Interviewer: This site on methionine--tRNA ligase sets hydrophobic side chains and exposed strand backbone beside an acidic loop. How does a binder cover the greasy parts while satisfying the polar groups? We start from a helical minibinder of 89 residues.

Target: MDKKPTITIDDFAKLDIRVGKIIAAEKIPDTDKLIKFSVDLGEEAPRQILSGIAEHFPDPLTLVGKLVPVITNLAPRTIRGHESNGMIMYAVGLPGQGEGENFTTLEPGKEIAVGTLVR

Starting binder: SPAEREIRRIRRRANRVLRRAKRTADRLIAENAGDEARVKLLKQLFKRANSAHDLLIAEIENGEPNLQQVRVLAGFFQEQADRVQAEAQ

The predicted pose of the binder on its target:
């Protein structure tokens, strides 16, 4: 049982989470796990975001068009020469339980505008 | 190939649409000089269209462009360009 320490509501309030739409997806060549996404958050330009999830999505184009929650205020990272400006949130299968079968996107229950706050 | 022809057609149309959006934005900005909020909006709308166009062109110029991805990015670009044109109504 993986329990993280208790936090306060003020700790959670530091996260800026928004709804984004995946408009492009490409597996990064010469990596086993990285998908490069372009995500529309209603900002001046789509964001580039990397996820290490390619083993769960053999055809990453199946993710294009999905609305997903995005943590938007993480410091930028560079991975394998590609910048990542946020984090897409997923439902992750339990360790040792066939993660490919239980790994999936989280999507709104109804159509909603990009940039909508998630809290 | 049919895919290569469609990608060339998409590129030509997108370039034409971007040029029209630029002309419209430039005209409206000039017509609305002194209205700072409207000028700011027009500049933002055109910048979004231009960024979407850059993303589309980057996929087209990829060593192996994917037609399905090109179509999606073209649609996204068209939506941004349409928002510029809507301000002329």

Designer: We can compare swaps in the binder, each against the current lead, the best design so far. All structures and binding effects here are predicted, not measured.

Interviewer: What do p.Gln44Asn in helix 2 and p.Leu73Tyr in helix 3 do?

Designer: They bring a large predicted loss. Gln44 grazes target Glu44 and Leu73 rests on target Ile23, but the variant has no reliable placement, so its contacts are unknown.

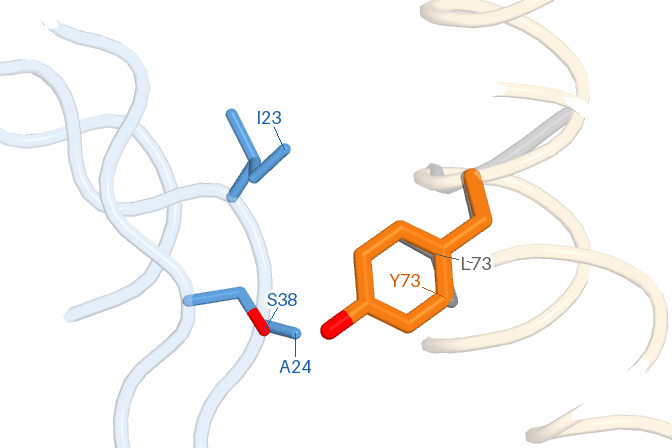
The swap p.Leu73Tyr is overlaid on the earlier pose, old side chain gray and new orange, with target Ile23, Ala24 and Ser38 in blue. Here and below, any dashes link polar atoms that lie close in one sampled model; the text follows the consensus of the predictions, so the two can differ.

Interviewer: And p.Gln69His with p.Phe76His, both in helix 3?

Designer: That ranks far worse. Gln69 hydrogen-bonds to the backbone of target Ile23 and Ala25, while Phe76 covers target Ile23, Asp40 and Pro46. Histidine may serve either role poorly, though the variant's pose is too uncertain to tell.

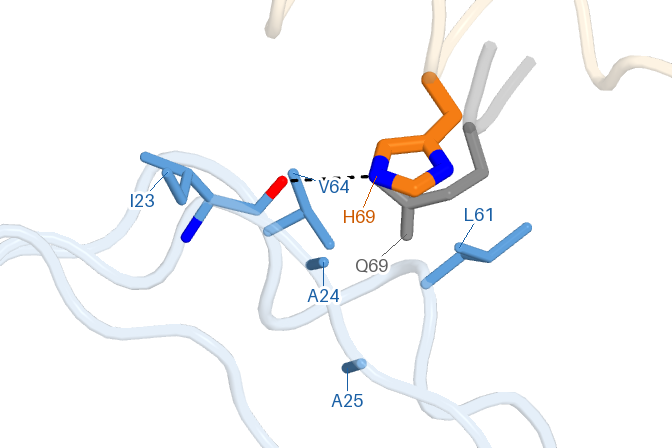
Here p.Gln69His appears with target Ile23, Ala24 and Ala25.

Interviewer: What about p.Arg48Lys and p.Leu55Val in helix 2?

Designer: The pair scores far below the start, without a dependable pose. Arg48 lies against target Glu44 and Leu55 against target Pro46, and the shorter replacements may not reach.

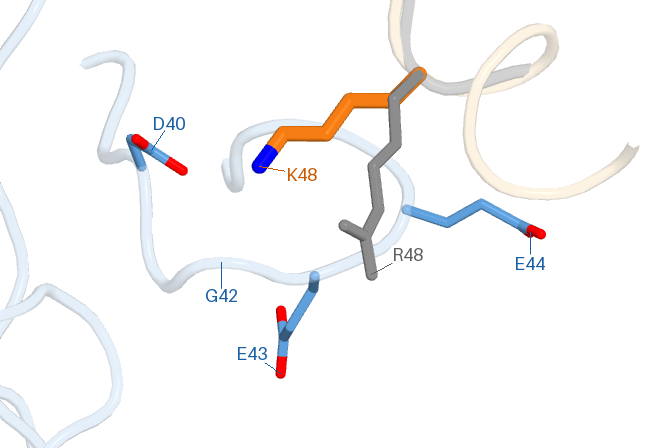
Overlaid on the earlier pose, p.Arg48Lys appears with target Asp40 and Glu44.

Interviewer: How does p.Leu55Met fare with p.Gln69Asn?

Designer: It ranks far worse, and no trustworthy complex emerges. Asparagine keeps the amide on a shorter arm, perhaps too short for the target backbone, but methionine could also disturb packing on target Pro46.

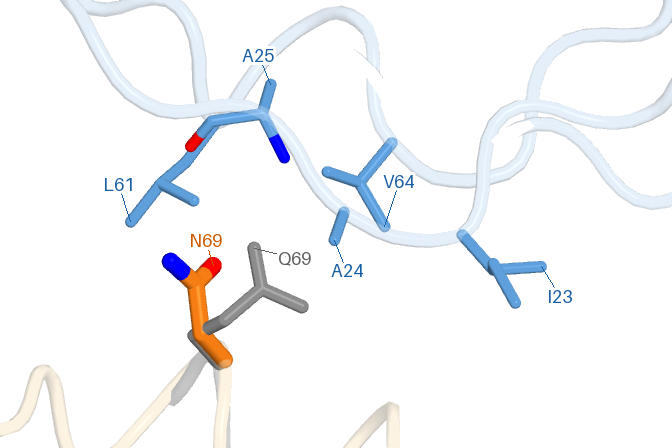
The earlier pose frames p.Gln69Asn with target Ile23 and Ala25.

Interviewer: Suppose we combine p.Arg48Ile and p.Gln69Leu?

Designer: The predicted loss is large, and the placement unresolved. Leucine's side chain cannot make Gln69's hydrogen bonds, and isoleucine removes a positive charge beside target Glu44. Either could matter.

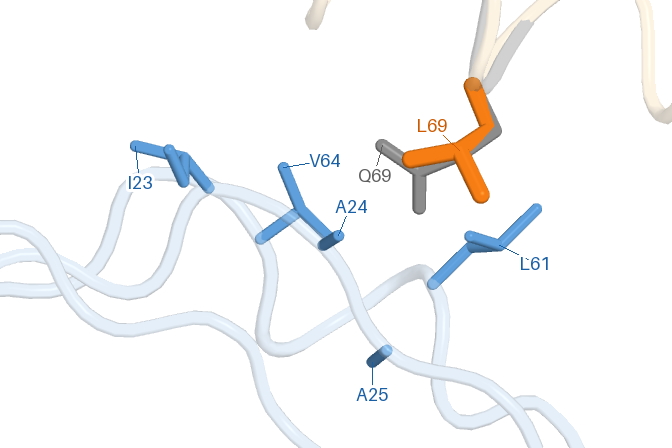
Target Ile23, Ala25 and Leu61 accompany p.Gln69Leu, laid onto the earlier pose.

Interviewer: And p.Arg48Lys with p.Gln69Asp?

Designer: This trial also scores far below the start, with no clear docking. Aspartate cannot donate hydrogen bonds as glutamine does, though its effect is not separated from lysine's.

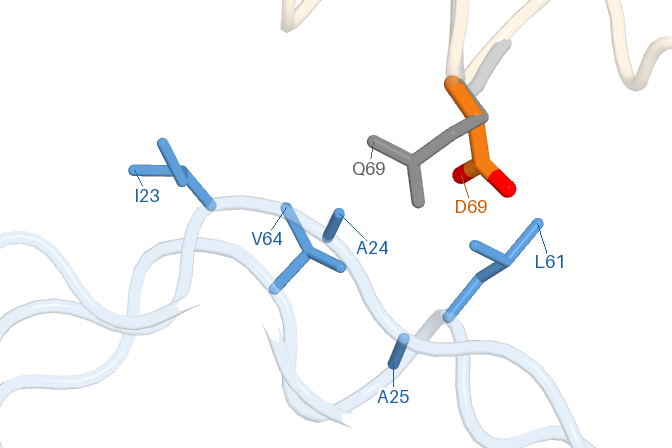
On the earlier pose, p.Gln69Asp is drawn with target Ile23 and Ala25.

Interviewer: What happens with p.Ala52Phe in helix 2?

Designer: There is a large predicted gain. Ala52 has no consistent partner, whereas Phe52 reaches target Ile23, Asp40 and Pro46, probably filling unused space. Binder Phe76 gives up target Asp40 and Pro46 and meets target Lys21. Binder Arg48 gains a salt bridge to target Asp40 and a hydrogen bond to the backbone of target Glu43. This becomes the current lead.

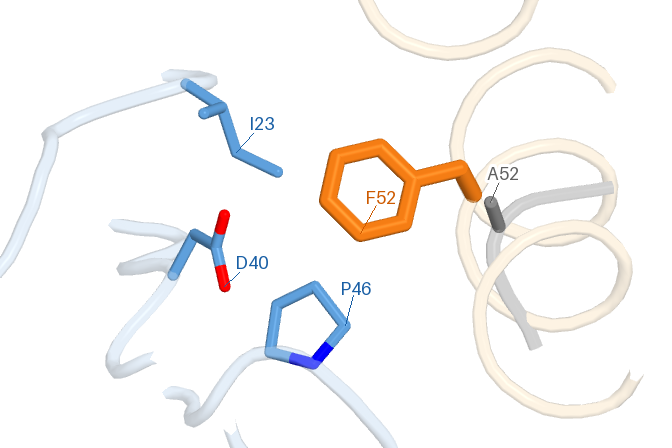
Target Ile23, Asp40 and Pro46 are shown around p.Ala52Phe.

Interviewer: From there, what about p.Arg48Asn with p.Val72Tyr, the latter in helix 3?

Designer: They rank far worse, leaving the pose uncertain. Asparagine cannot keep the salt bridge to target Asp40, and tyrosine may be too bulky where Val72 meets target Val64.

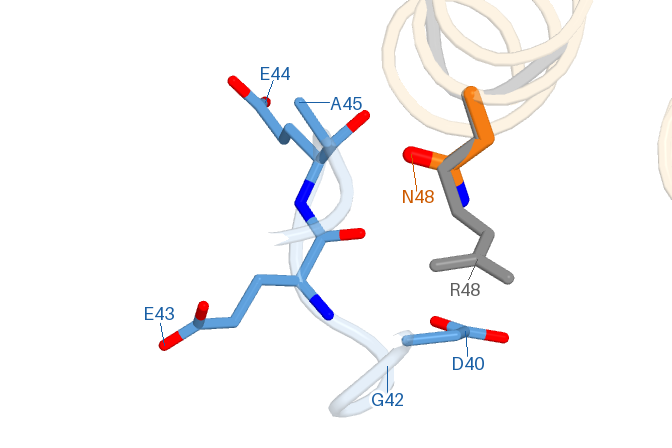
An overlay on the earlier pose shows p.Arg48Asn with target Asp40 and Glu43.

Interviewer: And p.Arg48Met alone?

Designer: A large predicted loss follows, with no credible placement. Methionine is long and flexible but lacks arginine's charge and hydrogen-bond donors. This isolated swap suggests that the polar links to target Asp40 and Glu43 matter.

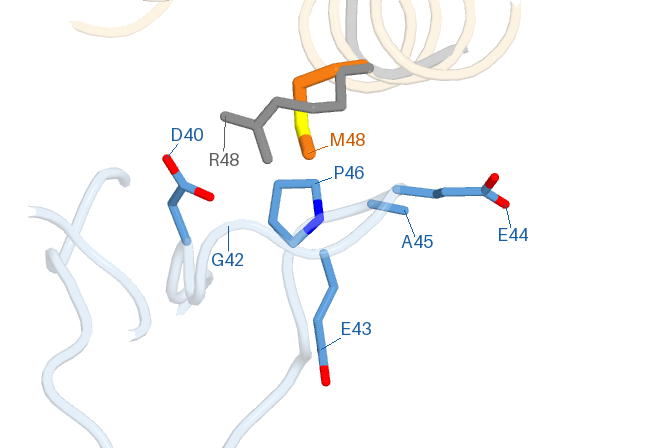
Set on the earlier pose, p.Arg48Met appears with target Asp40, Glu43 and Glu44.

Interviewer: How about p.Arg48Lys with p.Leu55Trp?

Designer: That scores far below the current lead and cannot be placed reliably. Lysine keeps the charge but may not hold target Asp40 and Glu43 together as arginine's branched tip does. Tryptophan might also crowd target Pro46.

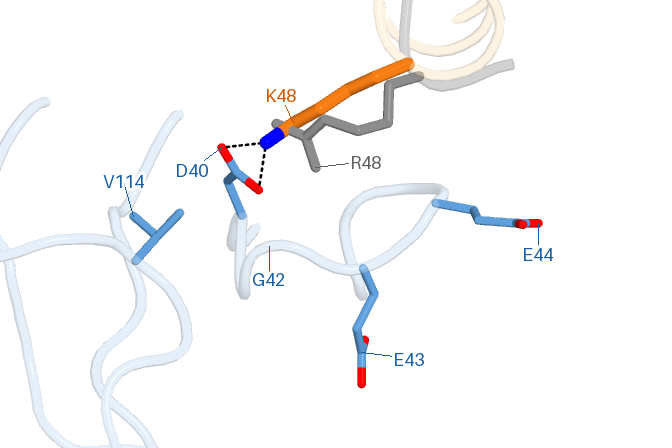
This view shows p.Arg48Lys with target Asp40, Gly42 and Glu43.

Interviewer: What does p.Phe76Trp do?

Designer: It ranks far worse. Tryptophan keeps target Lys21, Ile23 and Val64 and adds Gly65, but binder Gln68 loses target Leu61 and binder Val72 loses target Val64. The larger ring may push its helix 3 neighbours away.

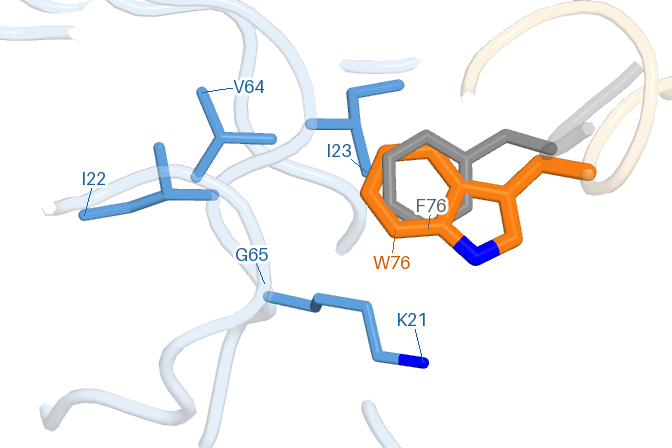
Target Lys21, Ile23, Val64 and Gly65 frame p.Phe76Trp.

Interviewer: And p.Gln44Lys with p.Asp54Lys, both in helix 2?

Designer: They give a predicted gain. Binder position 44 trades packing against target Glu44 for contact with target Glu43 and a hydrogen bond to the backbone of target Gly42. Binder Leu55 also reaches target Ile23. Position 54 has no stable contact either way, but added positive charge may suit this acidic site. Both swaps carry forward, their shares unknown.

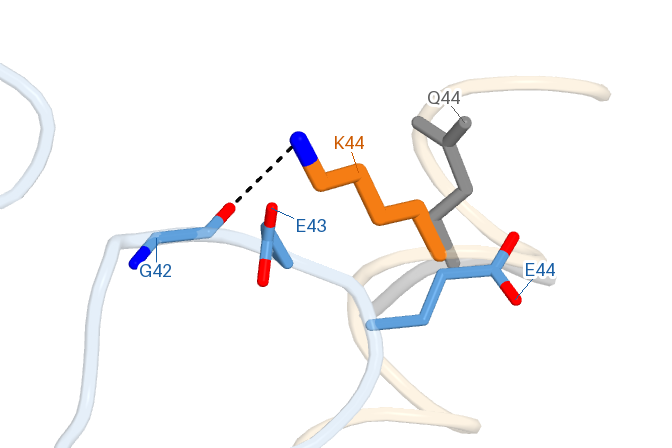
Here p.Gln44Lys is drawn with target Gly42, Glu43 and Glu44.

Interviewer: What of p.Asn62Lys, in a binder loop, with p.Val72Ala?

Designer: The pair ranks better. Asn62 only brushes target Glu26, whereas Lys62 forms a salt bridge with it. Val72's contacts are by now marginal, so alanine may sacrifice little. Binder Leu73 replaces Leu55 against target Ile23, and Phe76 loses target Lys21. The bridge is a plausible cause, though not isolated, and both swaps join the current lead.

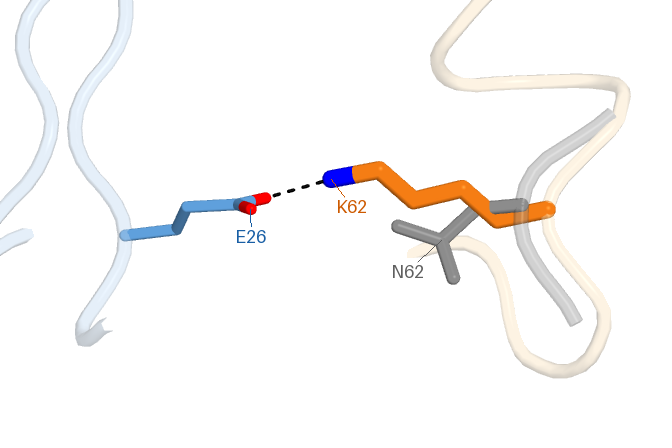
Target Glu26 is shown beside p.Asn62Lys.

Interviewer: How does p.Phe76Trp fare in this background?

Designer: It scores below the current lead. The ring adds target Lys21 and Gly65, and some contacts form elsewhere, but binder Gln68 again loses target Leu61, while Gln69 loses target Ala24. The extra contact apparently fails to repay that disturbance.

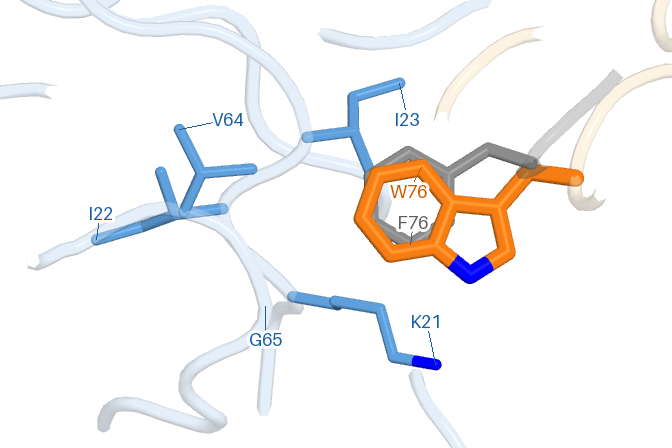
The close-up shows p.Phe76Trp with target Lys21, Ile23, Val64 and Gly65.

Interviewer: And p.Arg48Phe with p.Leu73Met?

Designer: Together they cause a large predicted loss. Phe48 lies along the acidic loop without arginine's salt bridge or hydrogen bond, and binder Lys44 loses its hold there too. Met73 only skims target Ile23 and Ala24, so both swaps may contribute.

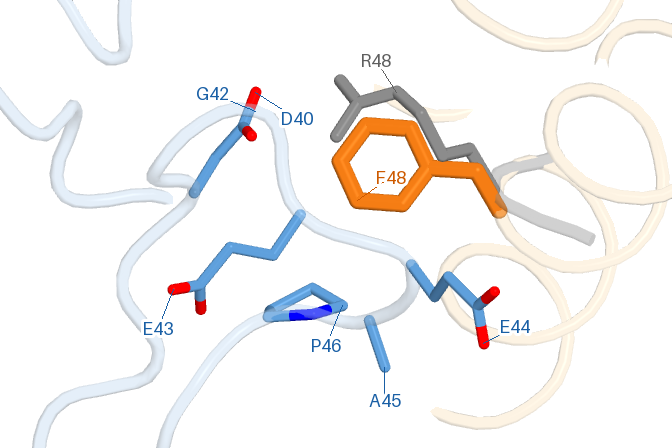
Target Asp40, Glu43 and Glu44 appear around p.Arg48Phe.

Interviewer: What about p.Ala33Lys in a loop and p.Ser51Ala in helix 2?

Designer: The ranking is essentially unchanged, so the current lead stays. Neither residue at 33 steadily engages the target. Ala51 keeps contact with target Ala45 but loses serine's hydrogen bond to the backbone of target Glu44, suggesting that bond is dispensable.

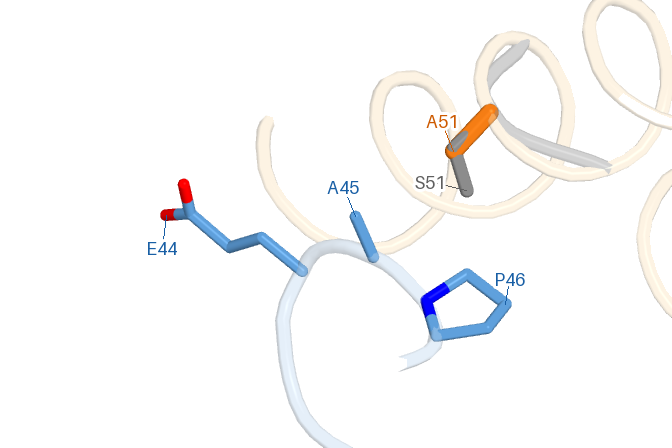
Here p.Ser51Ala is shown with target Glu44, Ala45 and Pro46.

Interviewer: Suppose we pair p.Phe52Ala with p.Lys62Leu?

Designer: That ranks far worse. Ala52 gives up packing against target Ile23, Asp40 and Pro46, Leu62 cannot bridge to target Glu26, and binder Lys44 loses its loop contacts. This fits the earlier gain from Phe52, although both swaps remove interactions.

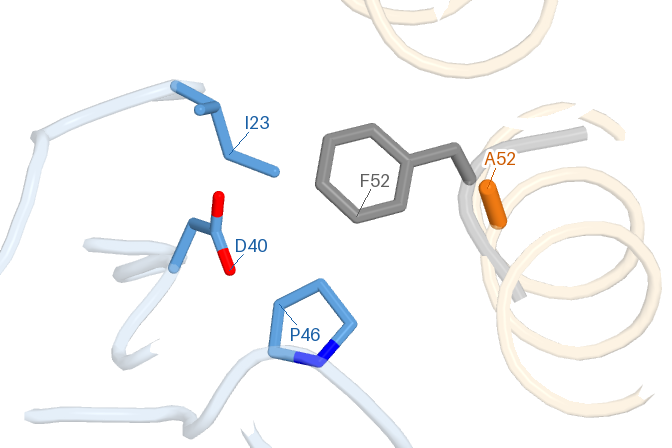
Target Ile23, Asp40 and Pro46 accompany p.Phe52Ala.

Interviewer: And p.Gln69Val with p.Phe76Met?

Designer: The variant scores far below the current lead. Val69 still touches target Leu61 but loses the backbone hydrogen bonds, and Met76 keeps target Ile23 but not Val64. Binder Gln68 and Leu73 also lose their packing, suggesting that helix 3 sits less snugly.

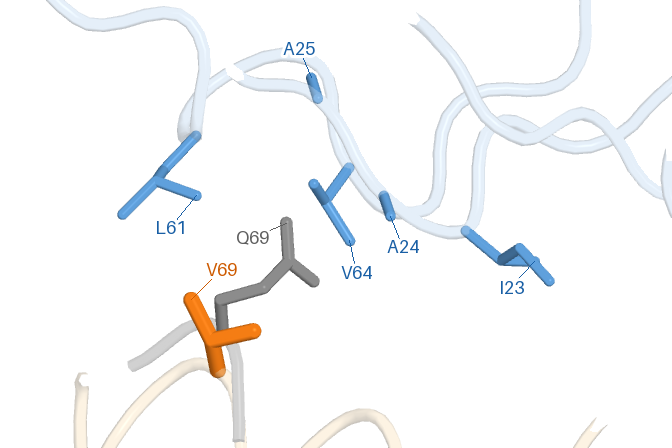
This view places p.Gln69Val with target Ile23, Ala25 and Leu61.

Interviewer: What comes of p.Ser51Arg with p.Leu73Trp?

Designer: It is a large predicted loss. Arg51 only grazes serine's partners, target Glu44 and Ala45, and binder Lys44 slips off target Glu43. Trp73 spreads from target Ile23 onto Ala24 and Ser38, while binder Gln69 loses its hydrogen bond to target Ala25, possibly through crowding.

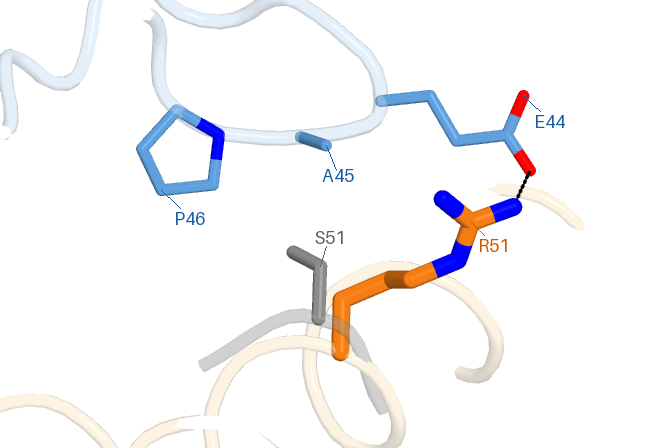
Target Glu44, Ala45 and Pro46 are drawn with p.Ser51Arg.

Interviewer: Which design is best overall?

Designer: The one carrying p.Gln44Lys, p.Ala52Phe, p.Asp54Lys, p.Asn62Lys and p.Val72Ala. It ranks far better than the start, with a confidently predicted interface.

Final binder: SPAEREIRRIRRRANRVLRRAKRTADRLIAENAGDEARVKLLKKLFKRANSFHKLLIAEIEKGEPNLQQVRALAGFFQEQADRVQAEAQ

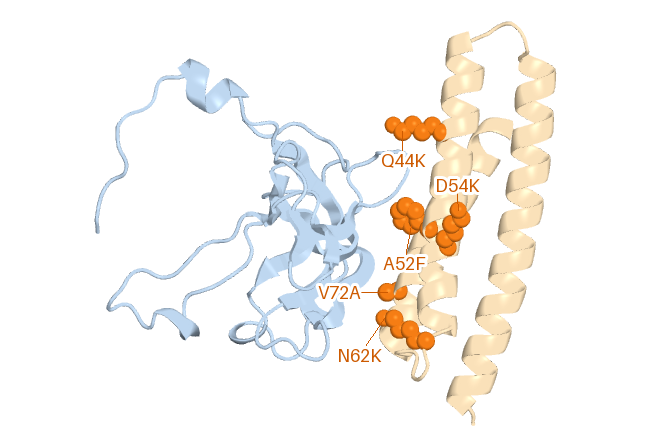
The whole complex shows the target in pale blue and the binder in pale orange, with side chains changed from the start as orange spheres.

Interviewer: So what does this target want from a binder?

Designer: The predictions favor phenylalanine at binder position 52, over target Ile23, Asp40 and Pro46, and arginine at 48, linking target Asp40 to the loop backbone. At 76, phenylalanine is preferred to tryptophan. Single swaps support all three.

Paired swaps point less directly to glutamine at 69 for the strand backbone, leucines at 55 and 73 for hydrophobic packing, and lysines at 44 and 62 facing the target's acidic loop and Glu26. Small side chains appear sufficient at 51 and 72. The predictions argue against removing the charge at 48, emptying position 52, sacrificing Gln69's hydrogen bonds, or crowding helix 3 with larger rings.